# Designing a minibinder against a DUF4325 domain-containing protein

Target sequence: MVLVQISNHVGRCYSNEDGKIIKDILKSHLDKGHNITVSFKDIDGVTSSFVNTAFIELLNEYEFDFIKKSIRFVNSTKQINDMIKDRFLFEVNRRKNLIIA

Starting binder sequence: SSNSEDYIYNIFFNIEILLEVLYIAKKKGGKSKEEVEEAFEKVDKALEEGDEEKAIKILEAFAAS

The two are predicted to dock like this:
């Protein structure tokens, strides 16, 4: 189990560049088959740009089933949880062509 | 706010349950767009409230109808 505390790597969770830093760290661990705990300690919110780049873009290289068994999130706020949930739900649904209104 | 501040939050469990609504609608058929949207919203609300048992019961009822 590997701990990735986001606040140790970026000052804010705003930009695509912030997200790229986190994505690259996660990718290195996923490629090694590590299980990852991502901590949002000291982070009070995230943008969709950050979430899309850090987490959603992993769907371009890994199956959703692999991501979900490999990554867990801790110390997140409701806003952070909702943003991650909504972005993954939208993108996984879009890729699977499931029915959503 | 009490149901969103856990040390371990299983976001992927919530996503999987919601995706199951959509999967049932696609595989089973016989569900209107409105029925799918209603089930999805009810499950999502239960999960947001932290009531996983309620969310699963709604999903099971949707699958059975």

The site on this DUF4325 domain-containing protein centers on a hydrophobic patch of Phe64, Phe73 and Phe88, bordered by Lys68 and Lys85. The 65-residue binder lays its first helix across it, with Ile11, Phe12 and Ile15 facing the target. The effects described here, structures and outcomes alike, are computed rather than measured, and real binding may differ.

Each variant is compared with the incumbent, the best design so far. Residues cited with numbers of 64 or higher are the target's, and the rest are the binder's.

## Ser4 to Tyr and Phe12 to Asp

What happens when the first helix gains one ring and trades another for an acid? The pair is predicted to be strongly deleterious, so the starting design stays. Phe12 lies among target Phe64, Ile67, Ile71, Phe73 and Phe88, whereas the variant cannot be placed reliably. Burying a charge there is the likely problem, though Tyr4 may contribute.

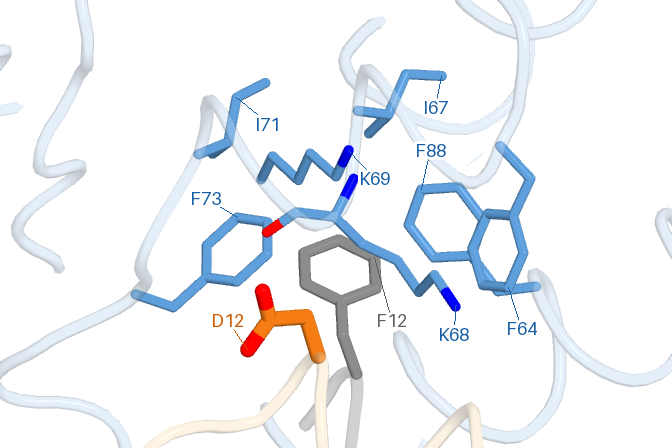
Phe12 to Asp near target Phe64, Phe73 and Phe88, with the old side chain gray, the new one orange and target residues blue. These views use one predicted model apiece and draw its polar contacts as dashes; only those that persist from model to model count as bonds in the text.

## Phe12 to Leu and Ile15 to Val

How do two smaller hydrophobic side chains fare? Predicted affinity is much higher, and this variant becomes the incumbent. Leu12 keeps the ring's target partners except Ile71. Val15 retains Phe64, Lys85 and Phe88 and adds Leu89, while binder Phe13 now meets Lys68. Less bulk may let the helix seat better, but neither change is tested alone.

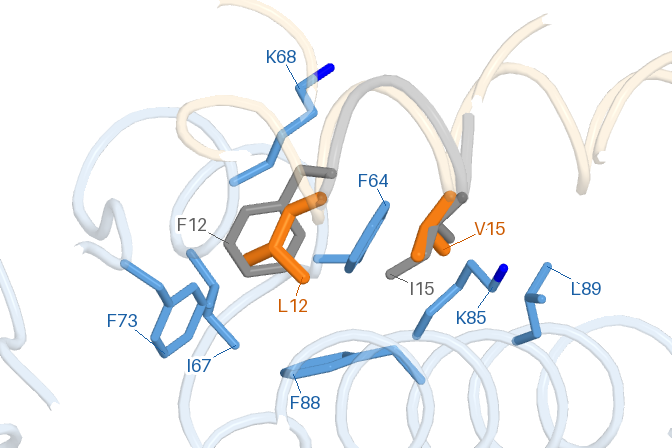
Phe12 to Leu and Ile15 to Val against target Phe64, Phe73, Phe88 and Leu89.

## Ile11 to Val and Glu48 to Pro

What follows from trimming position 11 and putting proline in the second helix? These changes are expected to hurt and are dropped. Val11 still touches target Asn81 and Lys85 but no longer reaches Phe73 or Ile84. Pro48 gives up the glutamate's salt bridges to Lys78 and Lys85, and may also disturb its helix.

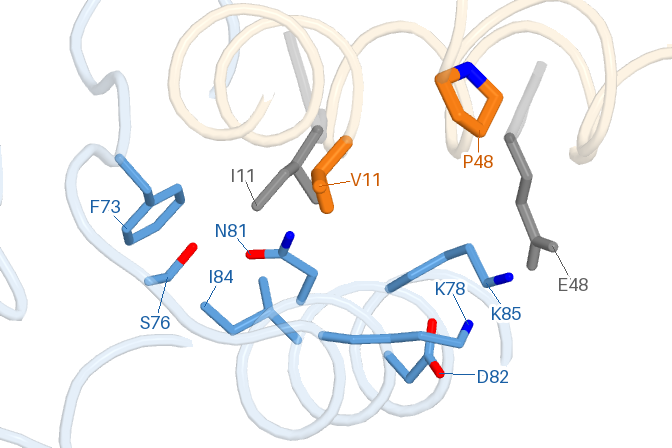
Ile11 to Val and Glu48 to Pro with target Phe73, Lys78, Ile84 and Lys85.

## Leu12 to Phe, Leu18 to Met, Glu20 to Lys and Lys26 to Asn

Does restoring the ring at position 12 matter in this company? The set is predicted to be neutral, leaving the incumbent in place. Phe12 covers much the same patch as leucine, and Met18 keeps target Lys85 and Leu89. Position 20 has no lasting contact either way, and Asn26 loses a hydrogen bond to Asn97. Position 12 appears to accept either large hydrophobic residue.

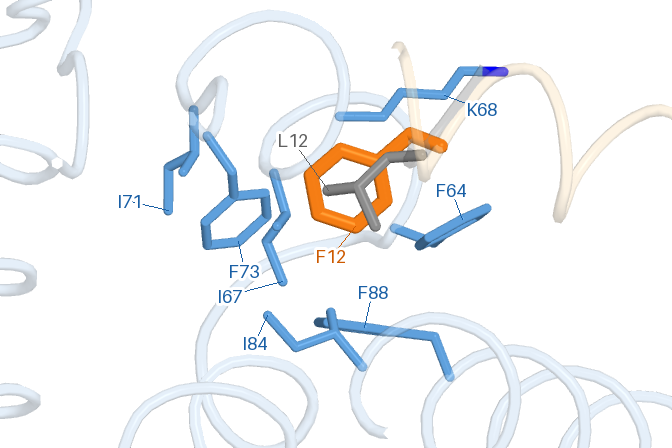
Leu12 to Phe among target Phe64, Lys68, Phe73 and Phe88.

## Leu12 to Ala and Leu22 to Val

What if two leucines on the first helix are shortened? By the model, the variant is far less likely to bind, and it is discarded. Leu12 fills the aromatic patch and Leu22 touches target Asn93, but with both shortened no dependable arrangement emerges. Alanine probably leaves the patch underfilled.

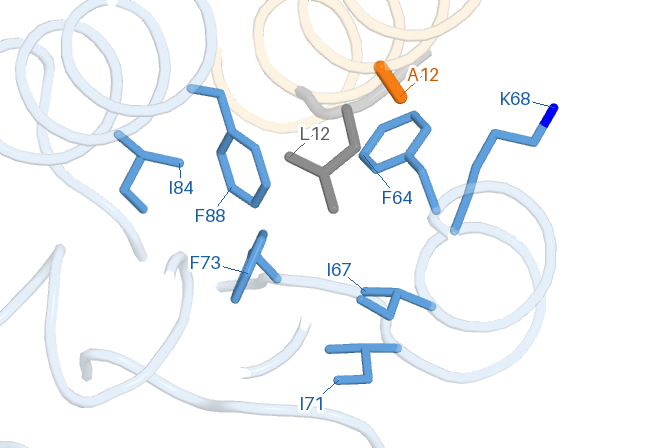
Leu12 to Ala beside target Phe64, Ile67, Phe73 and Phe88.

## Asn10 to Asp and Asn14 to Val

What comes of replacing two asparagines on the first helix? The result is computed to be favorable, and both changes carry forward. Neither asparagine holds a lasting target contact, nor does Asp10, and Val14 only grazes Leu89.

The binder shifts, however. Ser4 now hydrogen bonds to the backbone of target Ser76, and Tyr7 engages Asn81 and Asp82, while Ile11 loses Phe73 and Leu12 loses Ile67 and Phe88. The changed residues' own contacts do not explain the gain.

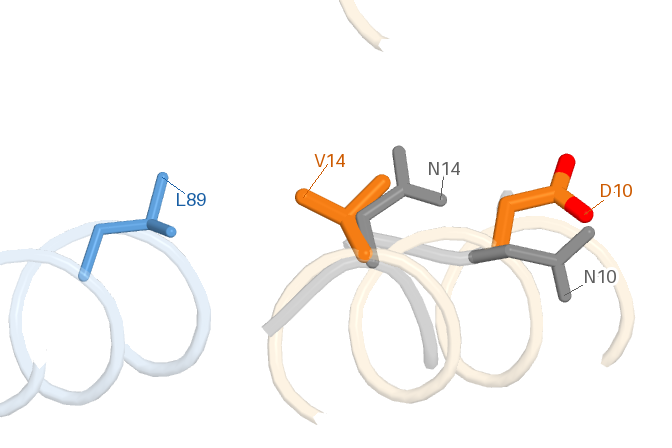
Asn14 to Val and Asn10 to Asp with target Leu89, the old binder overlaid on the new pose.

## Ser4 to Arg, Leu12 to Lys, Val14 to Lys and Leu18 to Lys

How does the target respond to positive charges along the first helix? Predicted affinity falls sharply, so the incumbent stands. In the incumbent, Ser4 bonds to target Ser76, Leu12 meets Phe64 and Lys68, and Leu18 meets Val92. The variant finds no convincing fit, plausibly because its charges face hydrophobic surface already rimmed with lysines.

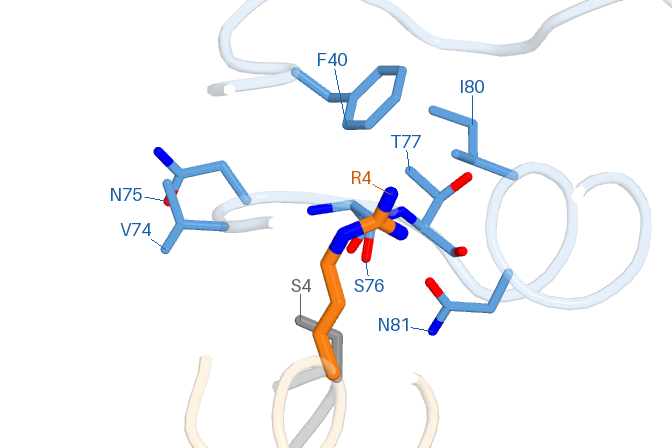
Ser4 to Arg near target Asn75 and Ser76, the variant overlaid on the earlier design's pose.

## Ser4 to Gly and Glu16 to Leu

What is the effect of removing a hydroxyl and an acid? It is computed to be highly unfavorable, and neither change is kept. Leu16 still lies against target Phe64 and Lys68 and adds Asp65, but cannot form the glutamate's salt bridge to Lys68. Gly4 loses the hydrogen bond to Ser76. These polar links seem to outweigh a new salt bridge between binder Glu37 and target Lys96.

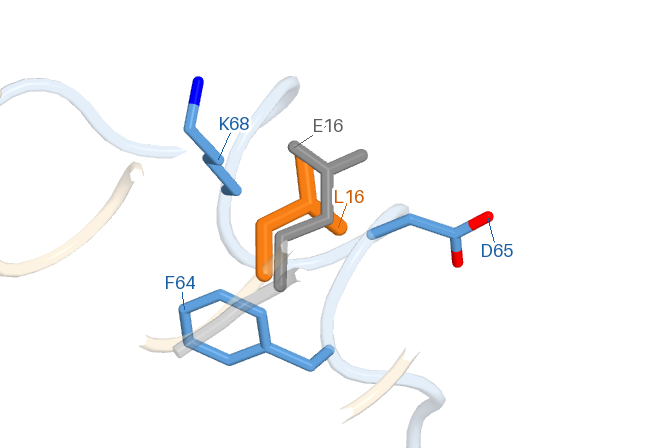
Glu16 to Leu beside target Phe64, Asp65 and Lys68.

## Asp6 to Thr, Tyr7 to Val, Val36 to Ile and Glu53 to Lys

How does a set spread over three helices fare? It is predicted to be beneficial and gives the next incumbent. Val7 keeps target Asn81 but loses the tyrosine's hydrogen bond to Asp82. The longer Ile36 reaches Ile99 as well as Ile100, while positions 6 and 53 remain without steady partners. Elsewhere, Ser4 bonds to the backbone of Asn75 and Leu12 regains Phe88. Closer hydrophobic packing may be responsible, though no single change can be credited.

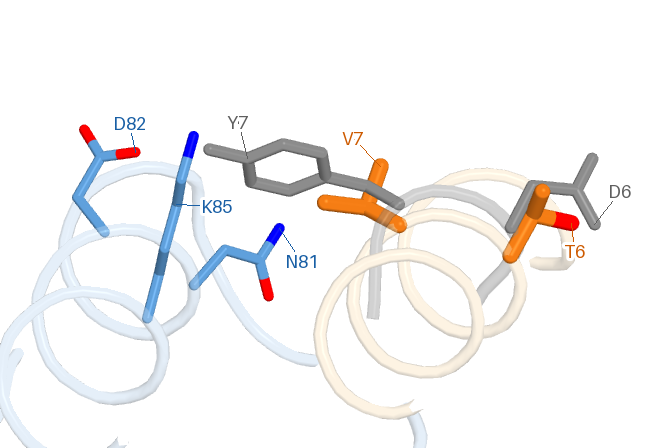
Tyr7 to Val and Asp6 to Thr with target Asn81, Asp82 and Lys85.

## Ser4 to Leu and Leu22 to Phe

What does extra bulk toward both ends of the first helix do? It is expected to hurt badly and is not retained. Ser4 bonds to target Asn75, and Leu22 rests against Arg95, Lys96 and Ile99, but the variant has no trustworthy placement. Leucine lacks serine's hydroxyl, and phenylalanine may crowd its neighbors.

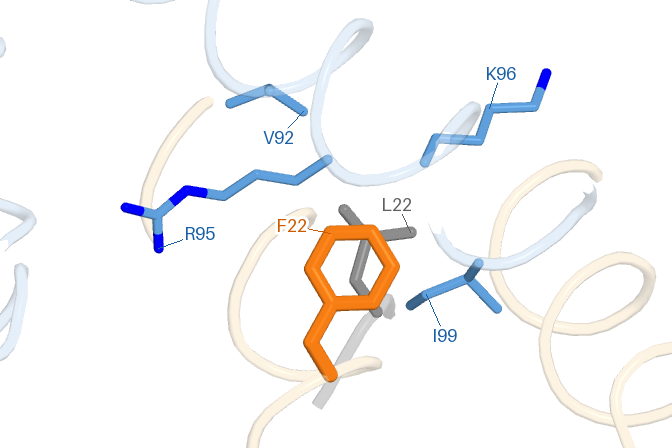
Leu22 to Phe near target Val92, Arg95, Lys96 and Ile99.

## Glu5 to Asp and Val15 to Leu

Do changes within the same chemical class make a difference? Here predicted affinity is much lower, and the incumbent remains. The shorter Asp5 keeps target Val74 but loses the salt bridge to Arg72. Leu15 retains Phe64 and Phe88 and adds Leu89, yet Leu12 loses Phe88 and Leu18 loses Val92. A larger residue at position 15 may prop the helix away from the surface.

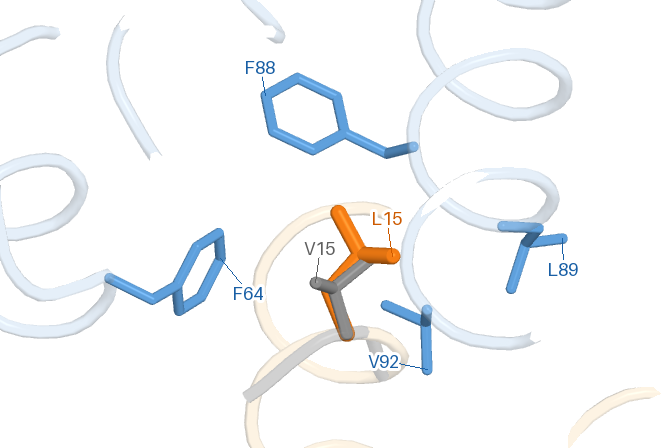
Val15 to Leu against target Phe64, Phe88, Leu89 and Val92.

## Val15 to Leu and Ile36 to Asn

What if that leucine comes with a polar residue on the second helix instead? The combination is predicted to be severely deleterious and is set aside. Val15 sits against target Phe64 and Phe88, and Ile36 against Ile99 and Ile100, whereas the variant's position is uncertain. Crowding at the first spot and an amide against hydrophobic surface at the second could both contribute.

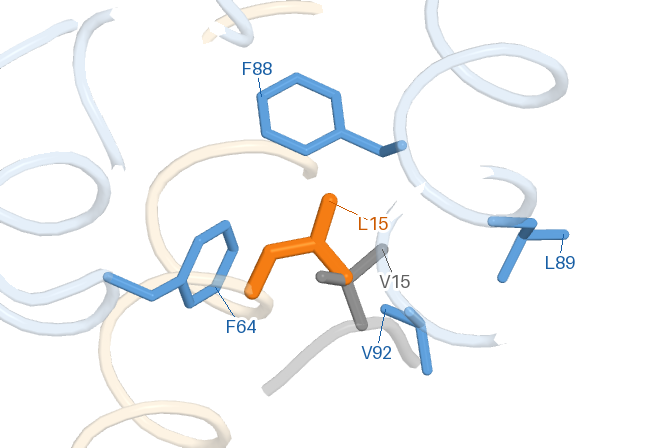
Val15 to Leu near target Phe64 and Phe88, the variant superimposed on the earlier design's pose.

## Ser1 to His, Ile8 to Tyr, Val15 to Phe and Leu22 to Ile

How do three new rings and a leucine isomer fare? The model makes this variant much less likely to bind, so the incumbent is unchanged. Ser1 only brushes the target, but Ile8 touches Phe73, Val15 the aromatic patch and Leu22 the last helix. No reliable complex is obtained for the variant. Excess bulk at position 15 fits the earlier results, without being isolated here.

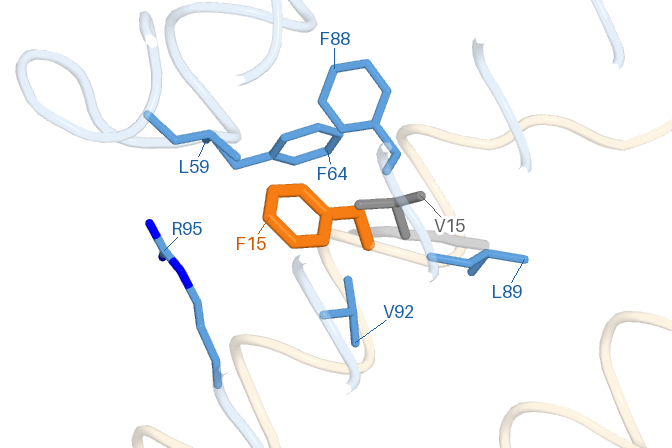
Val15 to Phe near target Phe64, Phe88 and Val92, the variant overlaid on the earlier design's pose.

## Phe13 to Asn, Glu16 to Ala, Lys33 to Arg and Phe40 to Arg

What happens when two phenylalanines turn polar and two charged residues change? The outcome is computed to be very unfavorable, and nothing carries forward. Position 13 skims target Lys68 either way, but Ala16 loses the salt bridge to it, and Arg33 loses a hydrogen bond to the backbone of Ala101. Arg40 gives up the ring's packing on Val92, Asn93 and Lys96. The binder shifts, probably through several of these losses together.

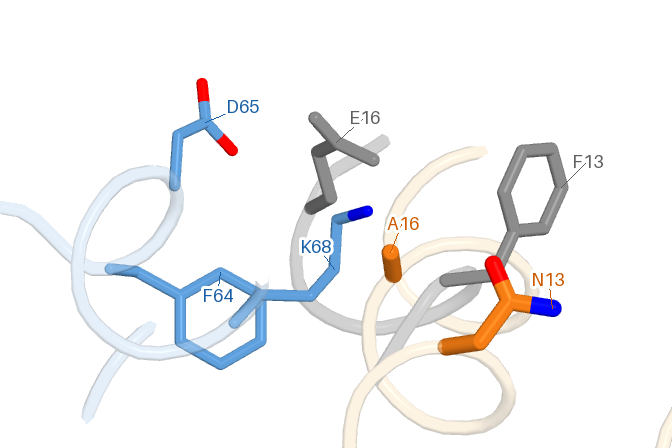
Glu16 to Ala and Phe13 to Asn beside target Phe64, Asp65 and Lys68.

## Leu12 to Phe and Phe40 to Leu

What results when leucine and phenylalanine trade places? The swap is expected to hurt greatly and is dropped. Phe12 adds target Ile67 and Ile71, but Leu40 leaves Val92, Asn93 and Lys96. The binder moves, breaking its links to Asn75 and Arg72. Since Phe12 appears tolerated in an earlier variant, position 40 is the likelier cause.

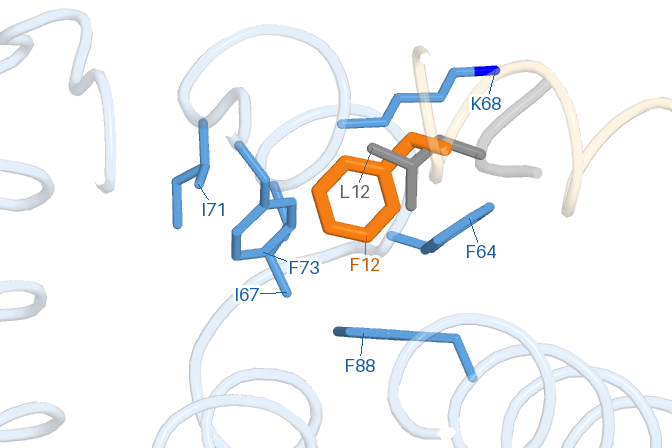
Leu12 to Phe among target Phe64, Ile67, Ile71, Phe73 and Phe88.

## Glu5 to Arg and Phe40 to Ile

How does a charge reversal combine with a branched residue at position 40? Predicted affinity drops steeply, and the incumbent holds. Neither new side chain keeps a lasting target contact, and the binder shifts. Arg5 presumably repels the glutamate's former partner, Arg72, while Ile40 fails to cover the surface around Val92. A new salt bridge from binder Asp44 to Lys85 does not compensate.

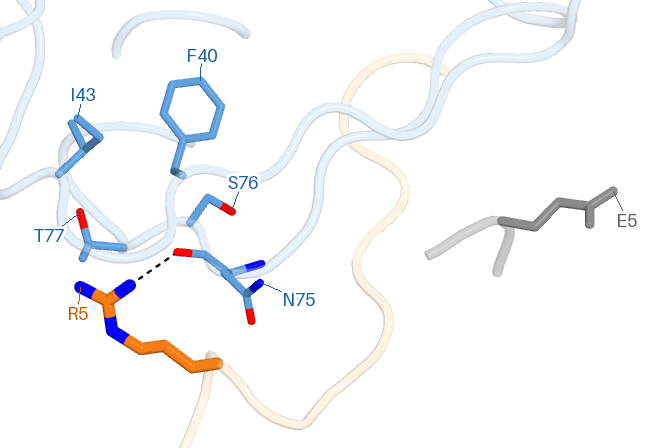
Glu5 to Arg with target Asn75, Ser76 and Thr77, the old binder overlaid on the new pose.

## Glu5 to Val and Phe40 to Leu

What if both positions become aliphatic? This pair is predicted to be strongly deleterious and is not adopted. Val5 keeps target Val74 without the salt bridge to Arg72, and Leu40 retains only Lys96. Hydrophobicity alone seems unable to replace the acid's charge and the ring's broad face, though their shares cannot be separated.

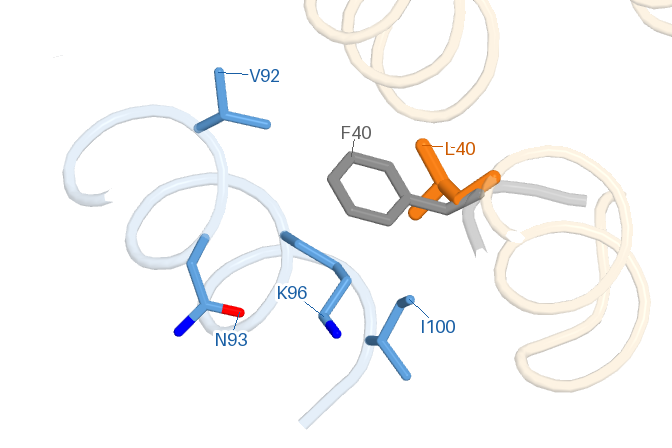
Phe40 to Leu beside target Val92, Asn93, Lys96 and Ile100.

## The final design

The best design overall carries Asp6 to Thr, Tyr7 to Val, Asn10 to Asp, Phe12 to Leu, Asn14 to Val, Ile15 to Val, Val36 to Ile and Glu53 to Lys. Its interface is modelled with confidence, and its predicted affinity is far higher than the starting design's.

Final sequence: SSNSETVIYDILFVVEILLEVLYIAKKKGGKSKEEIEEAFEKVDKALEEGDEKKAIKILEAFAAS

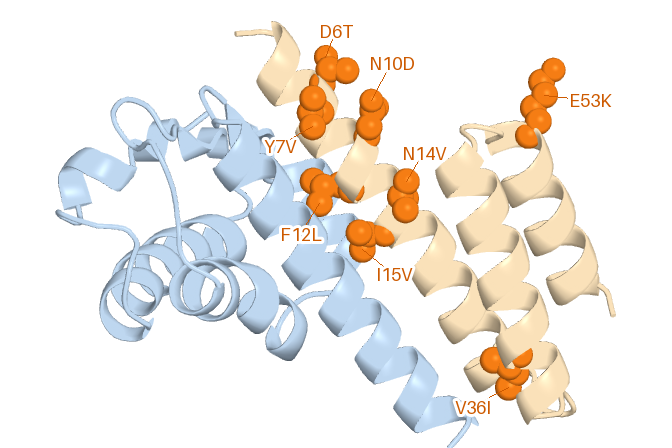
The whole final complex, with the target pale blue, the binder pale orange and side chains that differ from the start as orange spheres.

## What this target wants from a binder

The predictions favor a hydrophobic helix face fitted closely to target Phe64, Phe73 and Phe88. That means leucine or possibly phenylalanine at binder position 12, a compact valine at 15, and isoleucine alongside at 11. Around this core they favor Glu5 and Glu16 pairing with target Arg72 and Lys68, and Ser4 bonding to the backbone at Asn75. Toward the target's last helix, they favor Leu22, Ile36 and an aromatic Phe40.

They disfavor a charged or tiny residue at 12, anything larger than valine at 15, and loss of Ser4, either glutamate or the ring at 40. Because every variant combines changes, each preference remains an inference.